# Designing a minibinder against a TetR-like C-terminal domain-containing protein

The target is a TetR-like C-terminal domain-containing protein from an uncultured Subdoligranulum species.

Target sequence: MDFLEENQGMVRTILNSNGKTVVLGVLNEQLEWDMKQHFRTAAQAGANPRQDPELLAVLYSGAVINCAQWWLTRGSRMTKEQVVDQFALLVQRL

Starting binder sequence: MVSIVKIYVYAPFFVLLLLFGPPDEDEVERLLDRYVEWSDEEMDRMLERAVRILRRLEDAISEATFERLYRMLRRARRRRRRRRRRRA

All structures and effects described here are computed predictions, plausible but untested by experiment.

## Tyr8→His/Ile61→Leu

In the starting binder, Tyr8 rests against target Asp34 and His38, while Ile61 grazes target Leu15 and Val23. The variant is expected to reduce affinity and is dropped. His8 hydrogen-bonds to target Asp34 but leaves His38, and Leu61 remains peripheral. An exposed hydrogen bond may be poor compensation for lost packing.

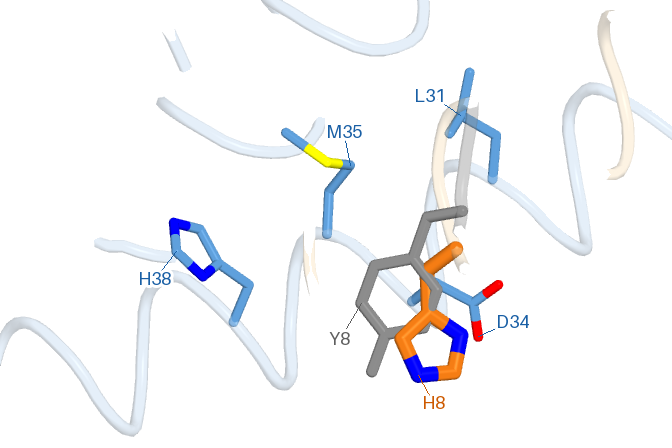
Tyr8→His beside target Asp34 and His38, with the old side chain gray, the new one orange and target residues blue. Dashes in these pictures mark polar contacts in a single prediction; the text follows the consensus of the predictions, so the two can differ.

## Tyr8→Phe/Phe20→Asp

Binder Tyr8 changes again, along with Phe20, a loop residue lying against target Val11, Leu15, Lys20 and Leu72. This pair is predicted to weaken binding sharply, and no reliable binding mode emerges. A carboxylate in that largely hydrophobic patch is the likelier culprit.

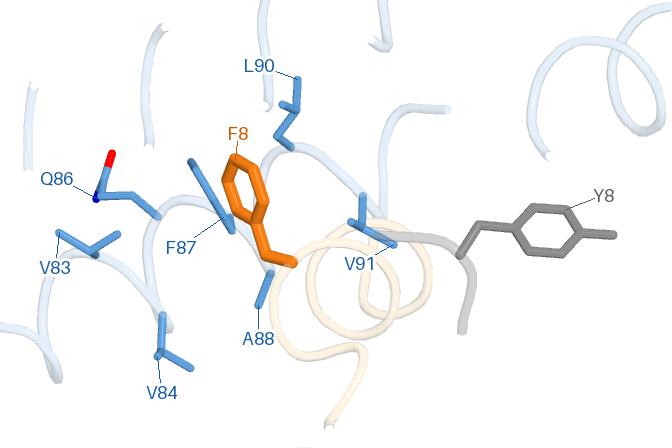
Tyr8→Phe, overlaid on the earlier design's pose, with target Val84, Phe87 and Val91.

## Ile53→Tyr/Leu57→Ile

On the binder's third helix, Ile53 touches target Gln30, and Leu57 meets target Val23 and Val26. The changes are expected to enhance affinity, and both are carried forward. Tyr53 spreads across target Leu27, Gln30 and Leu31 and hydrogen-bonds to Asp34, while Ile57 adds target Leu27. Tyrosine seems well suited here, with a ring for the leucines and a hydroxyl for the acid.

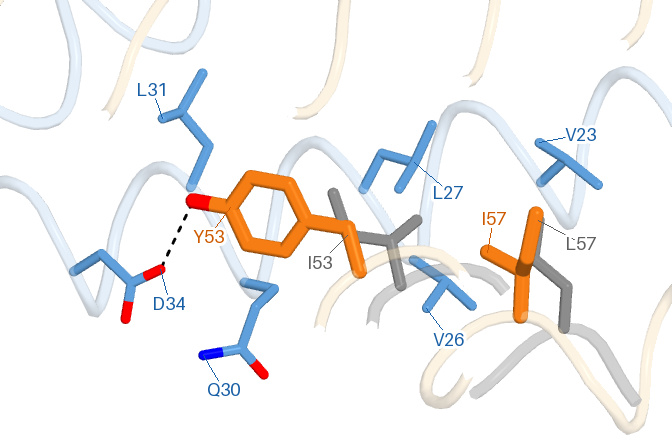
Ile53→Tyr/Leu57→Ile with target Val23, Val26, Leu27, Gln30, Leu31 and Asp34.

## Tyr8→Glu/Ile57→Tyr

In the best design so far, Tyr8 contacts target Asp34 and His38, and Ile57 covers target Val23, Val26 and Leu27. A large predicted weakening of binding rules this variant out. The model cannot place it reliably, but repulsion between Glu8 and target Asp34 is a plausible cause.

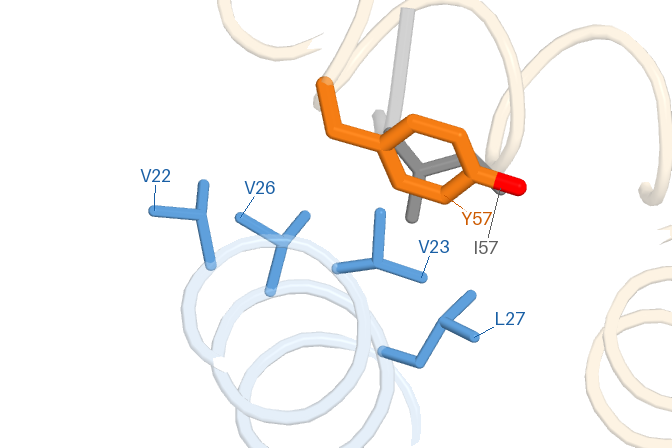
Ile57→Tyr with target Val23, Val26 and Leu27.

## Val9→Trp/Tyr53→Lys

Binder Val9 sits among target Val64, Phe87 and Val91, and Tyr53 bridges the target's leucines and Asp34. These mutations are expected to reduce affinity greatly, leaving no convincing complex. Tryptophan may overfill its pocket, and lysine cannot reproduce a ring's flat packing.

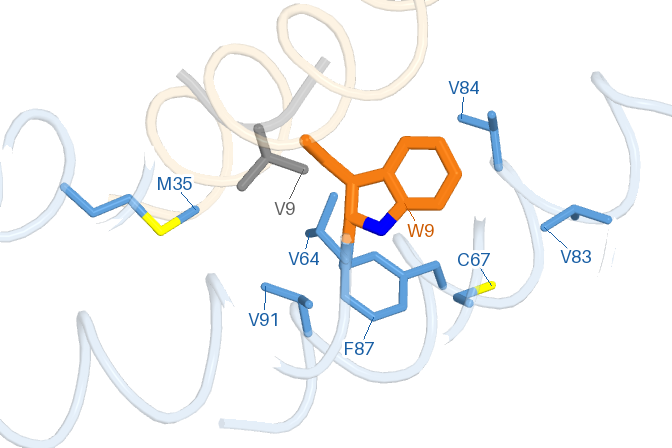
Val9→Trp with target Met35, Val64, Phe87 and Val91.

## Val9→Leu/Phe13→Leu/Ala60→Leu

Besides Val9 in its hydrophobic pocket, this variant alters Phe13, against target Val83, Val84 and Phe87, and Ala60, against target Val22. It is predicted to strengthen binding and becomes the best design so far. Leu9 extends to target Met35 and Tyr60, and Leu60 to target Val23 and Val26, whereas Leu13 keeps only target Phe87. Better filling at binder positions 9 and 60 probably outweighs that loss.

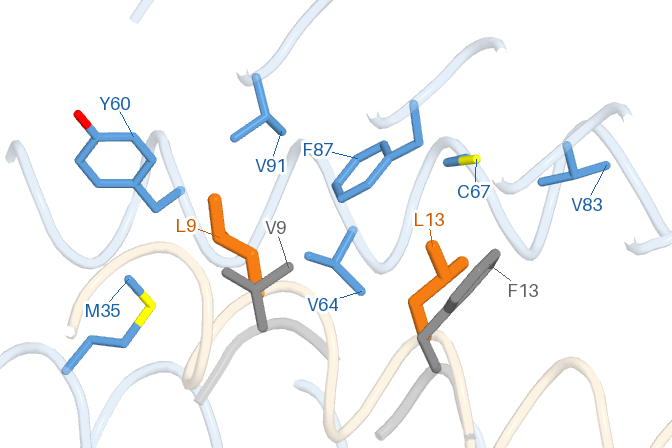
Val9→Leu and Phe13→Leu with target Met35, Tyr60, Val64, Val83 and Phe87.

## Met1→Ser/Tyr10→Leu/Phe20→Leu

Binder Met1 has no lasting contact, and Tyr10 lies on target Phe87 and Ala88. Phe20 touches target Lys20 and Leu72, with a backbone hydrogen bond to Lys80. The combination is expected to reduce affinity and is not kept. Leu10 loses target Phe87, and Leu20 gains target Trp71 but forfeits the hydrogen bond. Removing either ring could be responsible.

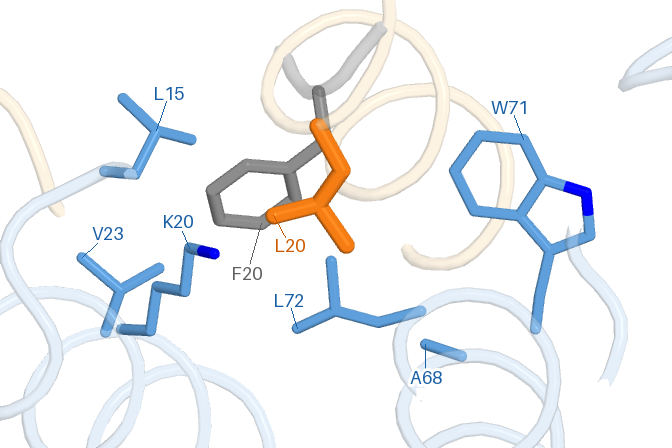
Phe20→Leu with target Lys20, Trp71 and Leu72.

## Leu13→Lys/Tyr53→Asn

Binder Leu13 contacts target Phe87, while Tyr53 spans target Leu27, Gln30, Leu31 and Asp34. Binding is predicted to weaken severely, with no dependable docking. Lysine would bring charge into a nonpolar surface, and asparagine is probably too short to replace tyrosine.

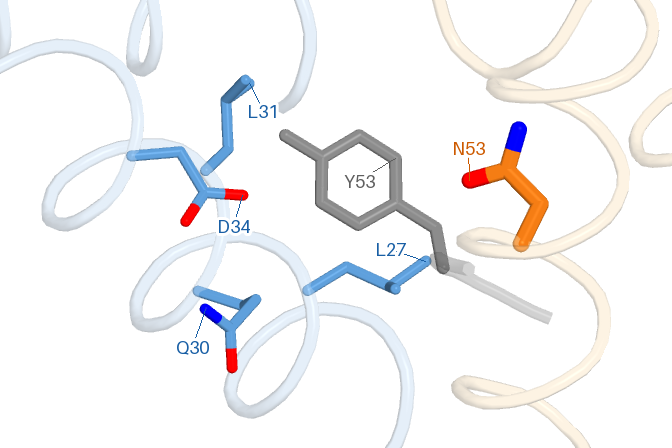
Tyr53→Asn, overlaid on the earlier design's pose, with target Leu27, Gln30, Leu31 and Asp34.

## Lys6→Leu/Leu31→Phe

Binder Lys6 only brushes target Val91, and Leu31, on the second helix, leans on target Lys80 and Glu81. The variant is expected to reduce affinity substantially and is discarded. Leu6 now meets target Val91, Phe31 trades target Lys80 for Val84, and binder Tyr10 leaves target Phe87. These modest shifts do not explain so large a drop.

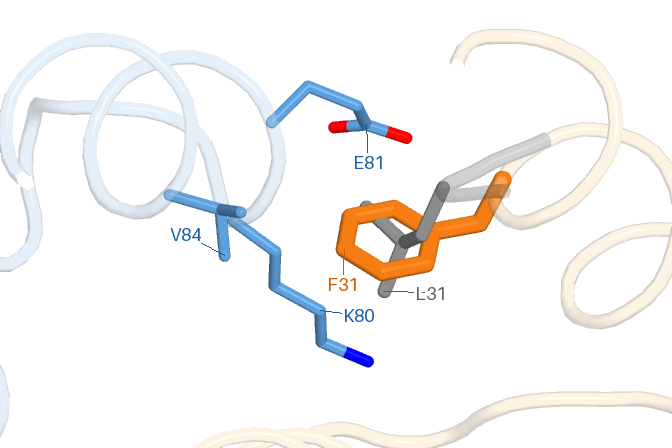
Leu31→Phe with target Lys80, Glu81 and Val84.

## Lys6→Phe/Tyr53→Arg

Here binder Lys6, at the fringe near target Val91, changes together with Tyr53, the hydrogen-bond partner of target Asp34. The prediction is much weaker binding, without a trustworthy arrangement. Arginine could in principle pair with that aspartate, but every replacement of Tyr53 has fared badly, suggesting that the ring matters, although none was tested alone.

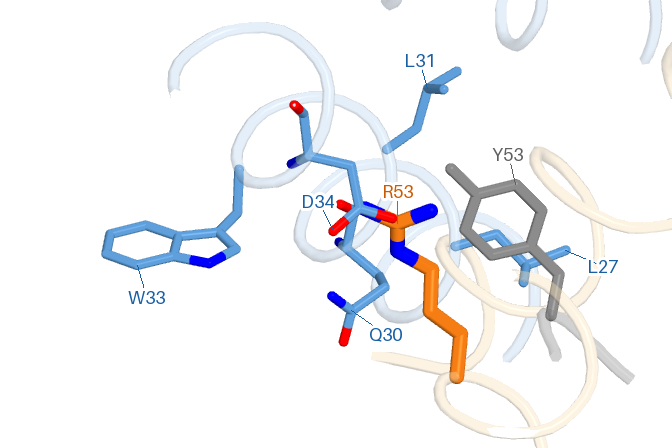
Tyr53→Arg, overlaid on the earlier design's pose, with target Leu27, Gln30, Trp33 and Asp34.

## Tyr10→Glu/Phe20→Met

Binder Tyr10 covers target Phe87 and Ala88, and Phe20 engages target Lys20, Leu72 and Lys80. Replacing both is expected to reduce affinity markedly. Glu10 hardly reaches target Ala88, and Met20 retains only target Leu72, so the likely cost is lost hydrophobic coverage at both sites.

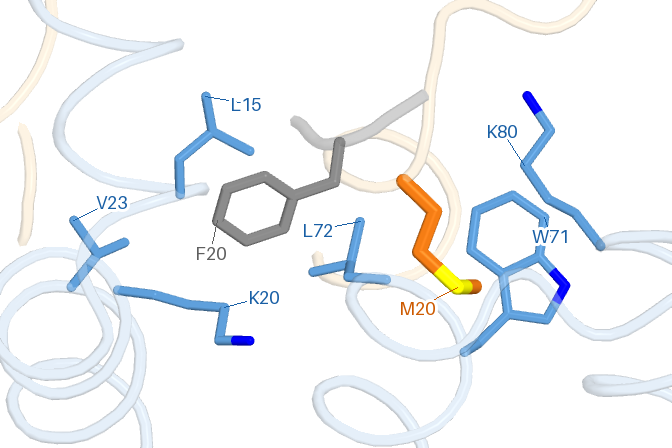
Phe20→Met with target Lys20, Leu72 and Lys80.

## Tyr8→Pro/Phe20→Leu/Gly21→Asp

Binder Tyr8 now touches target Asp34, Met35 and His38. Phe20 lies between target Lys20 and Leu72, and Gly21 skims target Lys80. This variant is predicted to weaken binding and is set aside. Asp21 makes a backbone hydrogen bond to target Lys80, but Leu20 leaves target Lys20 for Trp71, and Pro8 keeps only target Met35. Proline may also strain the first helix.

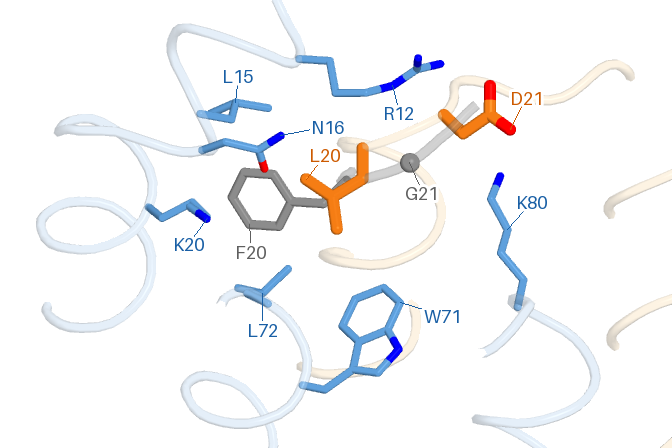
Phe20→Leu and Gly21→Asp with target Lys20, Trp71, Leu72 and Lys80.

## Phe20→Ile/Arg34→Phe

Binder Phe20, next to target Lys20 and Leu72, changes with Arg34, which contacts target Glu81 and Val84 and forms a salt bridge with Asp85. The pair is expected to reduce affinity, so neither mutation stays. Ile20 exchanges target Lys20 for Trp71, and Phe34 preserves the packing without the salt bridge. That lost charge pair may contribute, as may the missing Phe20 ring.

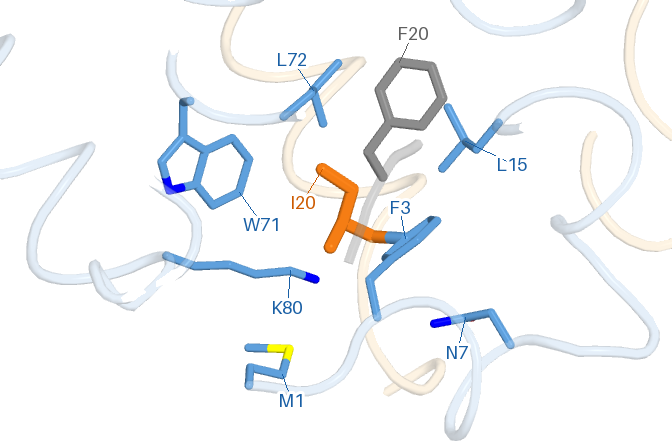
Phe20→Ile with target Leu15, Trp71, Leu72 and Lys80.

## Pro12→Ala/Ile57→Tyr

Binder Pro12 touches target Leu31 and Val64, and Ile57 lies over target Val23, Val26 and Leu27. Predicted affinity is essentially unchanged, and the best design so far stands. Ala12 swaps target Val64 for Leu27, while Tyr57 hydrogen-bonds to the target backbone at Val23 and Leu27. Since tyrosine can be accommodated here, suspicion for the Tyr8→Glu/Ile57→Tyr result falls mainly on the glutamate.

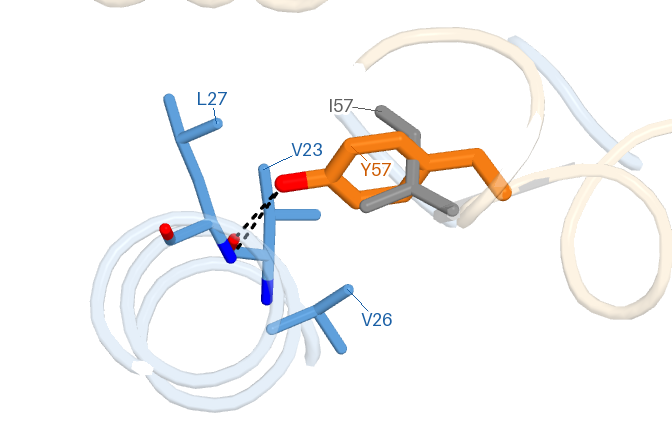
Ile57→Tyr with target Val23, Val26 and Leu27.

## Tyr8→Leu/Leu16→Val

On the binder's first helix, Tyr8 meets target Asp34, Met35 and His38, and Leu16 meets target Leu24, Leu27 and Ala68. The variant is predicted to strengthen binding, and both mutations are retained. Leu8 holds target Asp34 and Met35, while Val16 sits against target Ala68 and Leu72. Smaller side chains might let the helix seat better, but the contacts alone do not explain the gain.

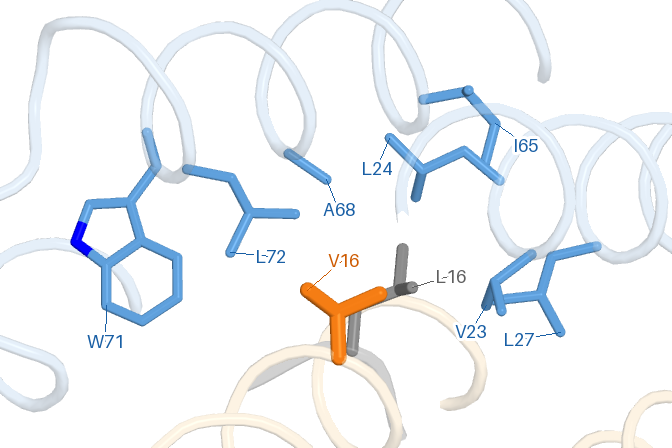
Leu16→Val with target Leu24, Leu27, Ala68 and Leu72.

## Val5→Leu/Leu13→Phe

Binder Val5 contacts target Phe39, and Leu13 contacts target Val83 and Phe87. Together, the mutations are expected to enhance affinity, and they are adopted. Leu5 reaches target Met35, His38 and Tyr60, and the restored Phe13 adds target Cys67 and Ala68. Both appear to fill more space, which suggests that Phe13→Leu was a passenger in the earlier improvement.

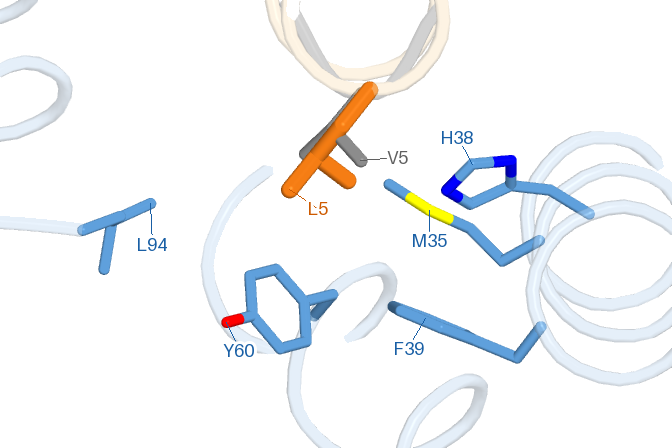
Val5→Leu with target Met35, His38, Phe39 and Tyr60.

## The final design

The last variant is the best overall, predicted to bind much more strongly than the start, with a confidently modelled interface. It carries Val5→Leu/Tyr8→Leu/Val9→Leu/Leu16→Val/Ile53→Tyr/Leu57→Ile/Ala60→Leu.

Final sequence: MVSILKILLYAPFFVVLLLFGPPDEDEVERLLDRYVEWSDEEMDRMLERAVRYLRRIEDLISEATFERLYRMLRRARRRRRRRRRRRA

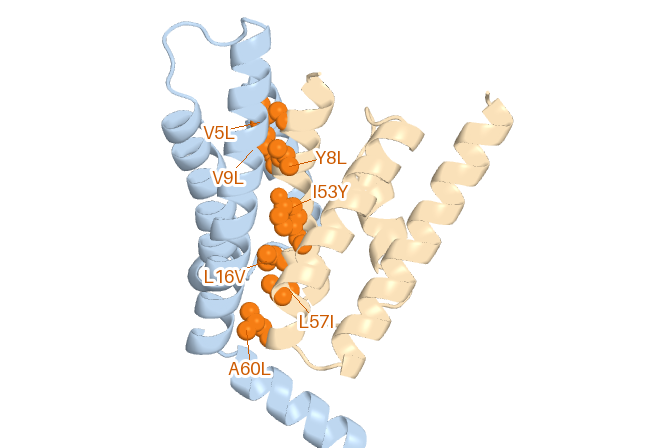
The final complex, with the target pale blue, the binder pale orange and side chains differing from the start as orange spheres.

## What this target wants from a binder

The predictions favor a hydrophobic first helix: leucines at binder positions 5, 8 and 9 around target Met35, aromatic Tyr10 and Phe13 against target Phe87, and a compact Val16 by target Ala68. In the following loop, every variant lacking Phe20 is predicted to bind more weakly.

On the third helix, they favor Tyr53, which combines packing with a hydrogen bond to target Asp34, and aliphatic Ile57 and Leu60 over target Val23 and Val26. Salt bridges border this core, pairing binder Glu27, Arg30, Arg34, Arg49 and Arg56 with target Lys80, Glu81, Asp85, Asp34 and Glu29, respectively.

The modelling argues against charge at binder positions 8, 10, 13, 20 and 53, and possibly against tryptophan at 9, proline at 8 and giving up Arg34. Because mutations always came in groups, each single-position preference remains an inference.